The starting design is an antibody Fv, a heavy-chain and a light-chain variable domain, set against the [ribosomal protein bS18]-alanine N-acetyltransferase of a Marinimicrobia bacterium. The structures are computed rather than measured, so read every effect on binding as a prediction.

Target sequence: MEKEVIIREAKVNDIEKIMEIERVSFENPWSKPSFFRVMVDDVTKFFVADIDGKVVGYIVYWIIEDEAHVANIAVHPEMRGRGIGKKLLEKVLLDSREKNVSCINLEVNEKNEVAKNFYFKYGFEIVGVRKRYYSGHDDALLLTKKIER

Starting design: VH: EVQLQESGPSLVKPSQTLSLTCSVTGDFSTFTEYSWIRKFPGNKLEYMGYIIFLYLTDYHPSLKSRISITRDTSKNQHYLQLSSVTTEDTATYYCANDTRGYWGEGTLVTVSA VL: DIVLTQSPATLSVTPGDSVSLSCRASQSVSNYLHWYQQKSHESPRLLIKYASTLQSGIPSRFSGSGSGTDFTLSINSVETEDFGMYFCQQDQGLPITFGGGTKLEIK

Folding the sequences together gives this model.
Amino acid sequence: MEKEVIIREAKVNDIEKIMEIERVSFENPWSKPSFFRVMVDDVTKFFVADIDGKVVGYIVYWIIEDEAHVANIAVHPEMRGRGIGKKLLEKVLLDSREKNVSCINLEVNEKNEVAKNFYFKYGFEIVGVRKRYYSGHDDALLLTKKIER
Amino acid sequence: EVQLQESGPSLVKPSQTLSLTCSVTGDFSTFTEYSWIRKFPGNKLEYMGYIIFLYLTDYHPSLKSRISITRDTSKNQHYLQLSSVTTEDTATYYCANDTRGYWGEGTLVTVSA
Amino acid sequence: DIVLTQSPATLSVTPGDSVSLSCRASQSVSNYLHWYQQKSHESPRLLIKYASTLQSGIPSRFSGSGSGTDFTLSINSVETEDFGMYFCQQDQGLPITFGGGTKLEIK
């Protein structure tokens, strides 16, 4: 029996579960205070993916002028492969269309093949490379998705 | 390799503004947290504040009226300004990405008439 | 402010001894407690994150334990390069705070 994925605004009570996901998803996780800070900021947007009251993923992005920037996105490792990441990105796309945003930008580790393939599948293209971006070792790919009307 | 280095004056007069620069090499992420931490005589550490993204800051409440942390991503630098300093602000000042465990070498700033 | 109290203030040991350093929080910090080492004339070095997660490049003789309000950093068989200051730090609550430190020195 499949449960519905709900994308909703992050709440203070979500932060502990978000930290659990963050700490297992990234070599250099954001701090708890940083998640709290982005949650209360007027410019940044912070949404969670919720299944039956349980947080299974999240996205932080911001829109400045006509560009959206995805700052952080993660799905709990045990919940990957179920379209949750797609639903999180669709939230950014919908918000971007409502605000006449022309593109969505993000950065991904060159060695993260799963994430790269995911973004390429959903229309992101490489527009640049930052050398030795992640902890001085791995390059970052700069990805952009142009938004069509 | 990620390296952080503080620069600025080593002597500042009371009531003036202390201005320090942190230069970062080997890490160019705009979404990384950068912080300023100081160590007083007697080995007491104080977390002064941090900046994330281009503009999101959070400051120690006791410093909030006097502190400003900013950054310039094109130069890969971030800056500390602390206004109205007193002799009690004498400390070694560190910039850090403390979530990644990267700290600068620190710079001693003495506030003295 | 969450106060972190470290004890003892100074610990004198002989290389080869095993030691434990205490950090006690004035209120629960869950597992948001981190340990740093600072040797003379050096910057702090992160040893342990989230109470017990040993950082890359840190010798396995270091370990951390605890949750809530009581935390311990353990060093199994102290080596001469381990002497210096040790600080705990919490980021459960704002402002972020450090403990007063423990000096590990040669007996």

Numbering runs sequentially along each chain, not by an antibody scheme. Heavy-chain F31 and F53 share a largely nonpolar target patch around W62 and A71, and heavy-chain L56 lies against target R37 and D41. Heavy-chain E33 hydrogen-bonds to target S31 and S34, while heavy-chain residues 28 to 30 meet target Y133. The light chain covers the target's helical residues E16, M19, R23, K32 and P33. This design is the first running best.

Q: In step 1, is the variant with light-chain D91Y and L94M predicted to bind the target worse?

A: Yes, far worse. Both original CDR-L3 residues rest against target P33. The variant cannot be placed on the target reliably, so its contacts are unknown. The bulkier tyrosine or longer methionine may crowd the proline, but neither can be blamed alone. The starting design stays.

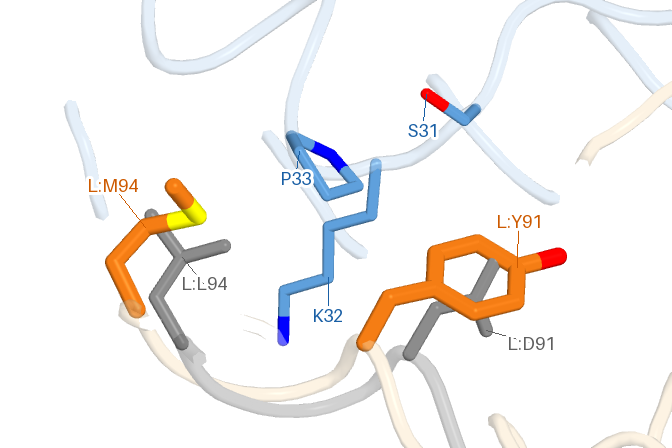
Light-chain D91Y and L94M near target S31, K32 and P33, with old side chains in gray, new ones in orange and target residues in blue. Each close-up shows one of several predicted models, with close polar atoms joined by dashes; the text follows the consensus of the predictions, so the two can differ.

Q: Following light-chain N31D in step 2, how does predicted binding compare with that of the running best?

A: It is better. The asparagine in CDR-L1 hydrogen-bonds to target R23, and the aspartate forms a salt bridge with it. The two side chains have nearly the same shape, so the gain probably comes from placing a negative charge opposite the arginine. This replacement is carried forward.

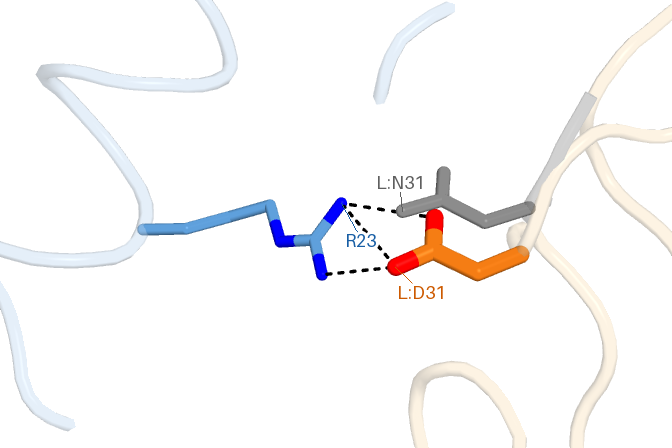
Light-chain N31D beside target R23.

Q: Step 3 combines heavy-chain F31L and F53G with light-chain Q92D. Does this hurt or help modelled binding?

A: Neither. Heavy-chain L31 keeps target W62 and A71 but loses H69 and E107. Glycine at heavy-chain 53 gives up a broad contact with target W30, V38, T44, W62 and A71, and only grazes W62. Light-chain D92 turns a hydrogen bond to target K32 into a salt bridge, but sits near the like charge of target E16. Gains and losses may cancel, or the rings may matter less than their contacts suggest. Nothing is kept.

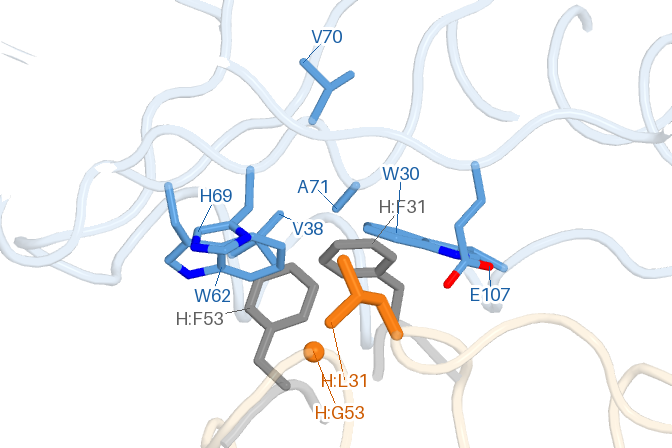
Heavy-chain F31L and F53G among target W30, V38, W62, H69, A71 and E107.

Q: Step 4 brings heavy-chain Y55W and T99N. Which word fits the expected binding: stronger or weaker?

A: Stronger. Tryptophan at position 55 in CDR-H2 preserves the tyrosine's hydrogen bond to target D41 and adds contact with target V43, W62 and I64. An indole suits such a spot, offering a hydrogen-bond donor on a broad nonpolar surface. Heavy-chain 99 only brushes the target loop around P29, before and after. The tryptophan is the likelier contributor, though the step does not separate them. Both join the running best.

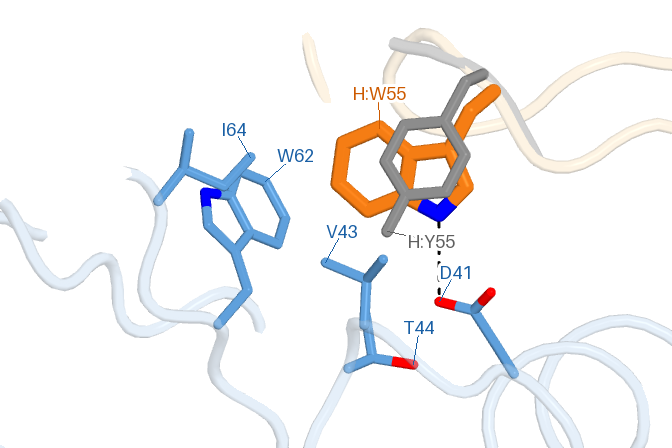
Heavy-chain Y55W with target D41, V43, T44, W62 and I64.

Q: Is the step 5 variant, with heavy-chain F53V, D58T and Y102F, a predicted improvement over the running best?

A: No, it is on par. The valine touches target W30 and W62 but lacks the ring's reach to V38, T44 and A71. The threonine just reaches target R37. Without its hydroxyl, heavy-chain 102 trades a hydrogen bond to the backbone of target S135 for simple contact. Elsewhere, heavy-chain T30 and F31 gain hydrogen bonds to target E107 and W30, while heavy-chain W55 loses its bond to target D41. These shifts may offset one another, and the running best stands.

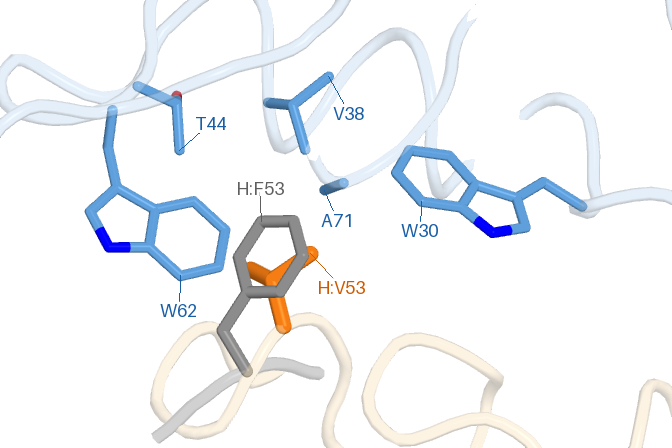
Heavy-chain F53V with target W30, V38, T44, W62 and A71.

Q: In step 6, are heavy-chain T30D and light-chain Q92Y expected to let the binder engage the target more strongly?

A: No, about as strongly. The threonine only skims target Y133, whereas the aspartate bonds to it through the backbone and forms a salt bridge with target R130. However, it also approaches the negative charge of target E107. The new tyrosine leans on target K32 without the glutamine's hydrogen bond. Repulsion and the lost bond plausibly cancel the gains, and neither replacement is kept.

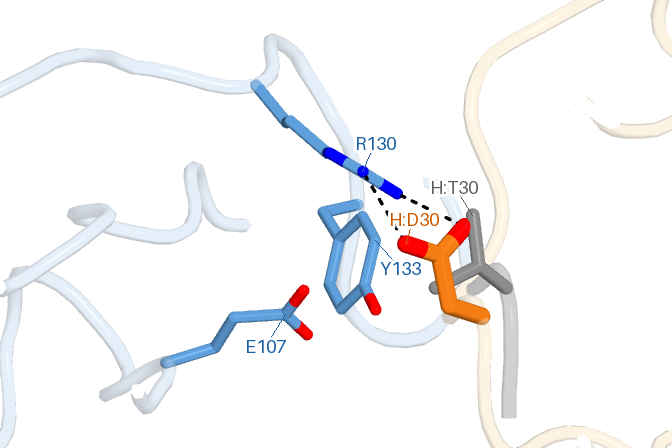
Heavy-chain T30D with target E107, R130 and Y133.

Q: Step 7 makes heavy-chain D27Y and W55V and light-chain K49T. Is this variant predicted to bind worse?

A: Yes, worse. Heavy-chain Y27 still touches target R132 but loses the aspartate's salt bridge to it, along with contact with target K131. The small valine keeps none of the tryptophan's contacts with target D41, V43, W62 and I64. Light-chain 49 loses only a marginal touch on target P29. The heavy-chain losses are the likelier causes, in unknown shares, and the variant is dropped.

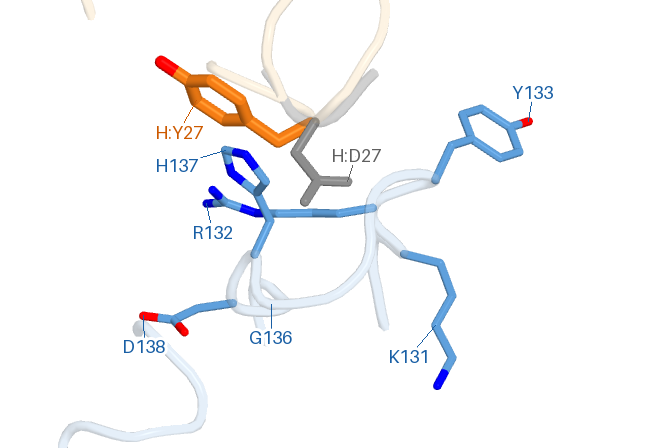
Heavy-chain D27Y near target K131, R132, Y133 and H137.

Q: Following heavy-chain F28Y in step 8, how does the binder compare with the running best?

A: It is predicted to bind comparably. The phenylalanine lies loosely by target R130, R132 and Y133, while the tyrosine settles against Y133 with a hydrogen bond between their backbones. Heavy-chain V2, G26 and Y50 also gain contacts. The richer interface does not explain the level result, and the replacement is left behind.

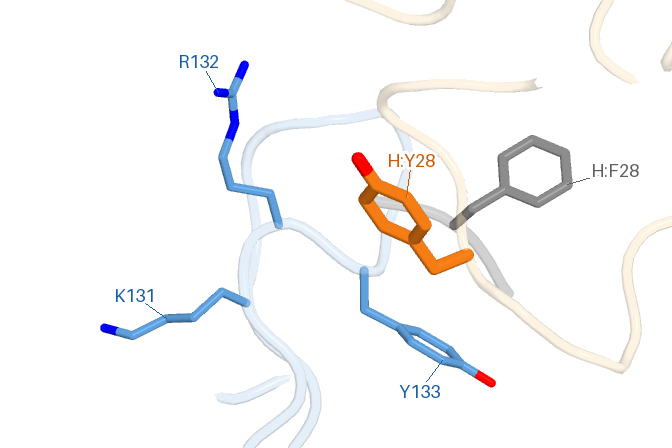
Heavy-chain F28Y with target K131, R132 and Y133.

Q: Do heavy-chain T32D, Y50R and I52L in step 9 hurt or help computed binding?

A: They help. Where the tyrosine makes only glancing contact, the arginine hydrogen-bonds to target S31, S34 and the backbone of P33, and lies against that proline. Its long, donor-rich side chain seems well suited to this cluster of oxygen atoms. The leucine fits against target S34 and R37, whereas isoleucine scarcely reaches S34 and V38. Heavy-chain 32 has no lasting target contact in either form.

Nearby, heavy-chain L54 gains target W62, while heavy-chain W55 loses its contacts with target D41, V43 and W62. The changed contacts point to the CDR-H2 replacements, but none is isolated here. All three are carried forward.

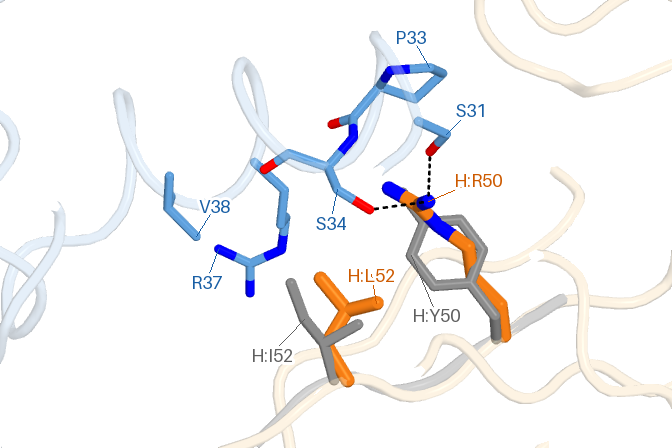
Heavy-chain Y50R and I52L with target S31, P33, S34, R37 and V38.

Q: For heavy-chain G26F in step 10, is predicted binding stronger or weaker?

A: Neither; about equal. The glycine hardly meets target R132, and the new ring rests against it. Contact with a flexible loop side chain may simply be worth little. The glycine stays.

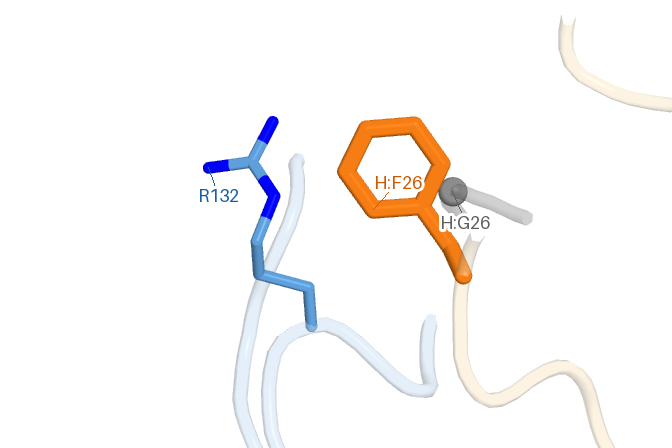
Heavy-chain G26F beside target R132.

Q: Is the step 11 variant, with heavy-chain G26D and F31W, an improvement in modelled binding?

A: No, it is on par. Heavy-chain 26 moves from grazing target R132 to lying against Y133. The tryptophan retains target W62 and A71, adds V70 and makes a backbone hydrogen bond to W30. Meanwhile, heavy-chain E33 and F53 lose packing against target S31 and T44, respectively. The patch appears to accept a larger ring without rewarding it, and the running best is unchanged.

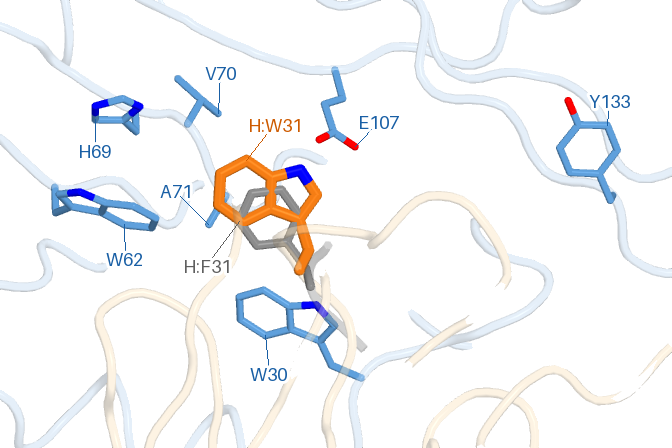
Heavy-chain F31W among target W30, W62, V70 and A71.

Q: In step 12, is heavy-chain L56Q expected to let the binder engage the target more strongly?

A: No, far less strongly. Leucine and glutamine both lie against target R37 and D41, and heavy-chain E33 loses its packing against target S31. So small a change does not explain so large a drop. One possibility is that a polar amide sheds water here without gaining a hydrogen bond in return. The leucine is retained.

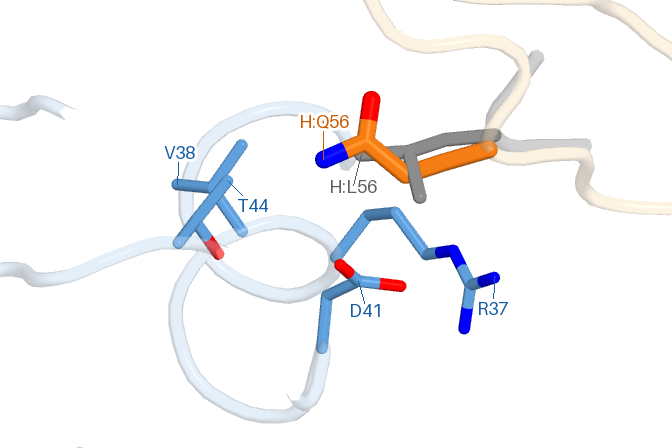
Heavy-chain L56Q with target R37, V38, D41 and T44.

Q: Step 13 introduces heavy-chain G26D, D27L and S29F. Is this variant predicted to bind worse?

A: No, about equally. Heavy-chain 26 shifts its faint contact from target R132 to Y133 and Y134, and heavy-chain 27 from target R132, S135 and H137 to R130. Heavy-chain 29 has no stable contact either way. This stretch seems too loosely engaged for these replacements to matter, and none is kept.

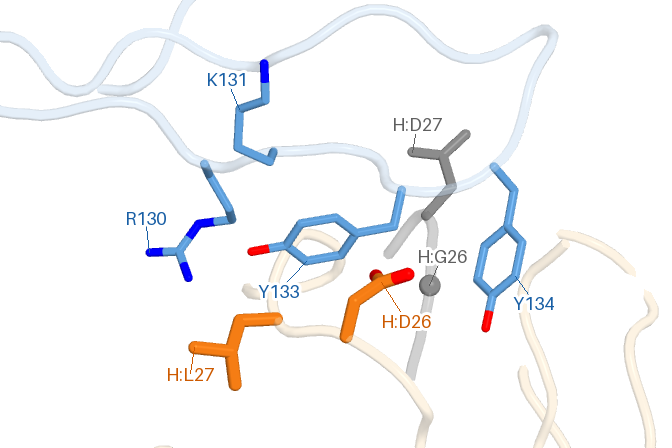
Heavy-chain D27L and G26D near target R130, K131, Y133 and Y134, with the old binder laid onto the new pose.

Q: Following heavy-chain L52G in step 14, how does predicted binding compare with that of the running best?

A: It is far worse. Removing the side chain ends its contact with target S34 and R37, and heavy-chain E33 also loses its hydrogen bonding and packing with target S31. The leucine probably both fills space against the helix and steadies the neighbouring polar contacts, while glycine may loosen CDR-H2. The leucine stays.

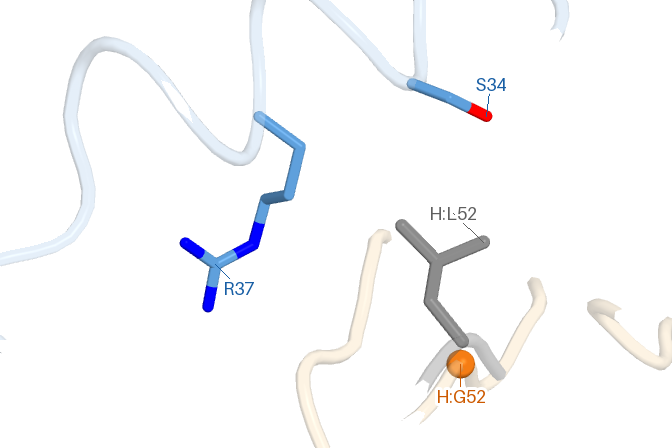
Heavy-chain L52G with target S34 and R37.

Q: Does heavy-chain D27G in step 15 hurt or help computed binding?

A: Neither. In this running best the aspartate only brushes target R132, S135 and H137, with no sign of the salt bridge it has going into step 7. Glycine loses those slight contacts, which apparently contribute little. The replacement is not adopted.

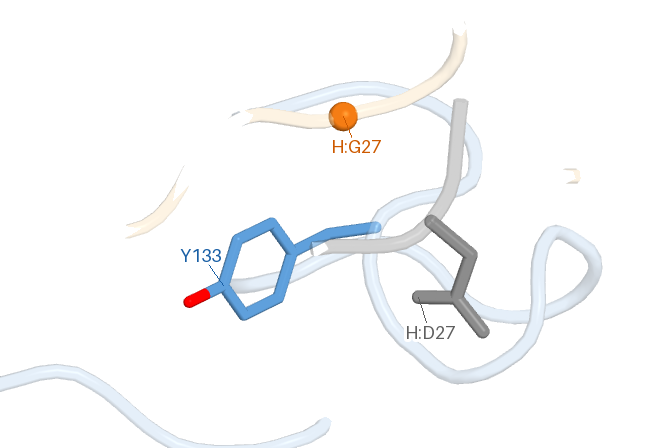
Heavy-chain D27G near target Y133, with the old binder laid onto the new pose.

Q: With heavy-chain D27T and L56Y in step 16, is expected binding stronger or weaker?

A: Much weaker. Heavy-chain 27 remains marginal, just reaching target H137. The tyrosine keeps the leucine's contact with target R37 but loses D41. Heavy-chain E33 and L52 also lose packing against target S31 and S34, and heavy-chain R50 loses its bond to the backbone of target P33. Since position 27 tolerates other replacements in steps 13 and 15, the likelier cause is a bulky ring at 56 unsettling its neighbours. Neither replacement is kept.

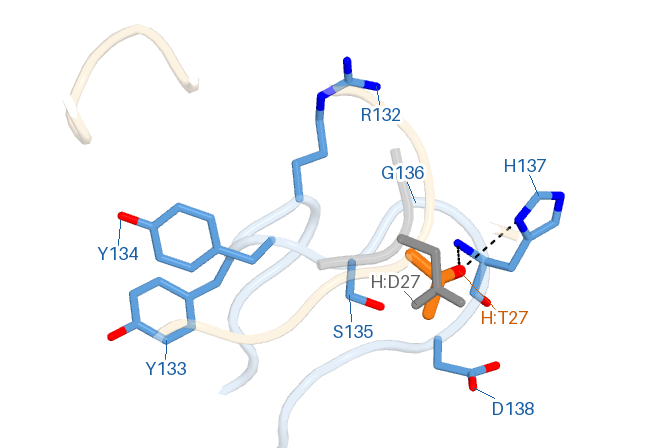
Heavy-chain D27T near target R132, Y133, S135 and H137.

The overall best is the design from step 9, which is predicted to bind far better than the start and has a confidently modelled interface. It carries light-chain N31D and heavy-chain T32D, Y50R, I52L, Y55W and T99N.

Final design: VH: EVQLQESGPSLVKPSQTLSLTCSVTGDFSTFDEYSWIRKFPGNKLEYMGRILFLWLTDYHPSLKSRISITRDTSKNQHYLQLSSVTTEDTATYYCANDNRGYWGEGTLVTVSA VL: DIVLTQSPATLSVTPGDSVSLSCRASQSVSDYLHWYQQKSHESPRLLIKYASTLQSGIPSRFSGSGSGTDFTLSINSVETEDFGMYFCQQDQGLPITFGGGTKLEIK

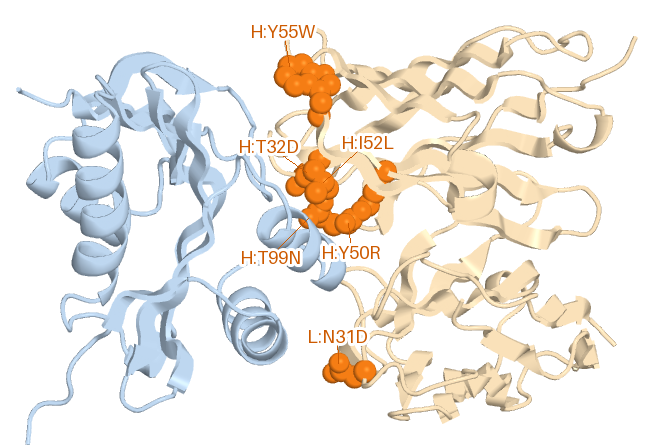
The whole final complex, with the target in pale blue, the binder in pale orange and side chains that differ from the start as orange spheres.

The predictions favor a binder that fits closely along the target from S31 to D41. They favor leucines at heavy-chain 52 and 56 against target R37, with hydrogen-bonding side chains, heavy-chain E33 and R50, facing target S31 and S34. On the light chain they favor an acid at 31 opposite target R23, the one gain traced to a single replacement. The best design also keeps light-chain Y32 against target E16, M19 and K32, and light-chain D91 and L94 against target P33.

Around target W62, the favored designs offer nonpolar side chains, though size at heavy-chain 31 and 53 can vary in the combinations tried. Tryptophan at heavy-chain 55 is favored with less certainty, since it never changes alone and its contacts fade in the best design. Extra contacts from heavy-chain 26 to 30 to the target around R132 and Y133 bring no clear predicted gain. The changes to avoid are glycine at heavy-chain 52, glutamine and probably a bulky aromatic at heavy-chain 56, and the pairing of tyrosine and methionine at light-chain 91 and 94.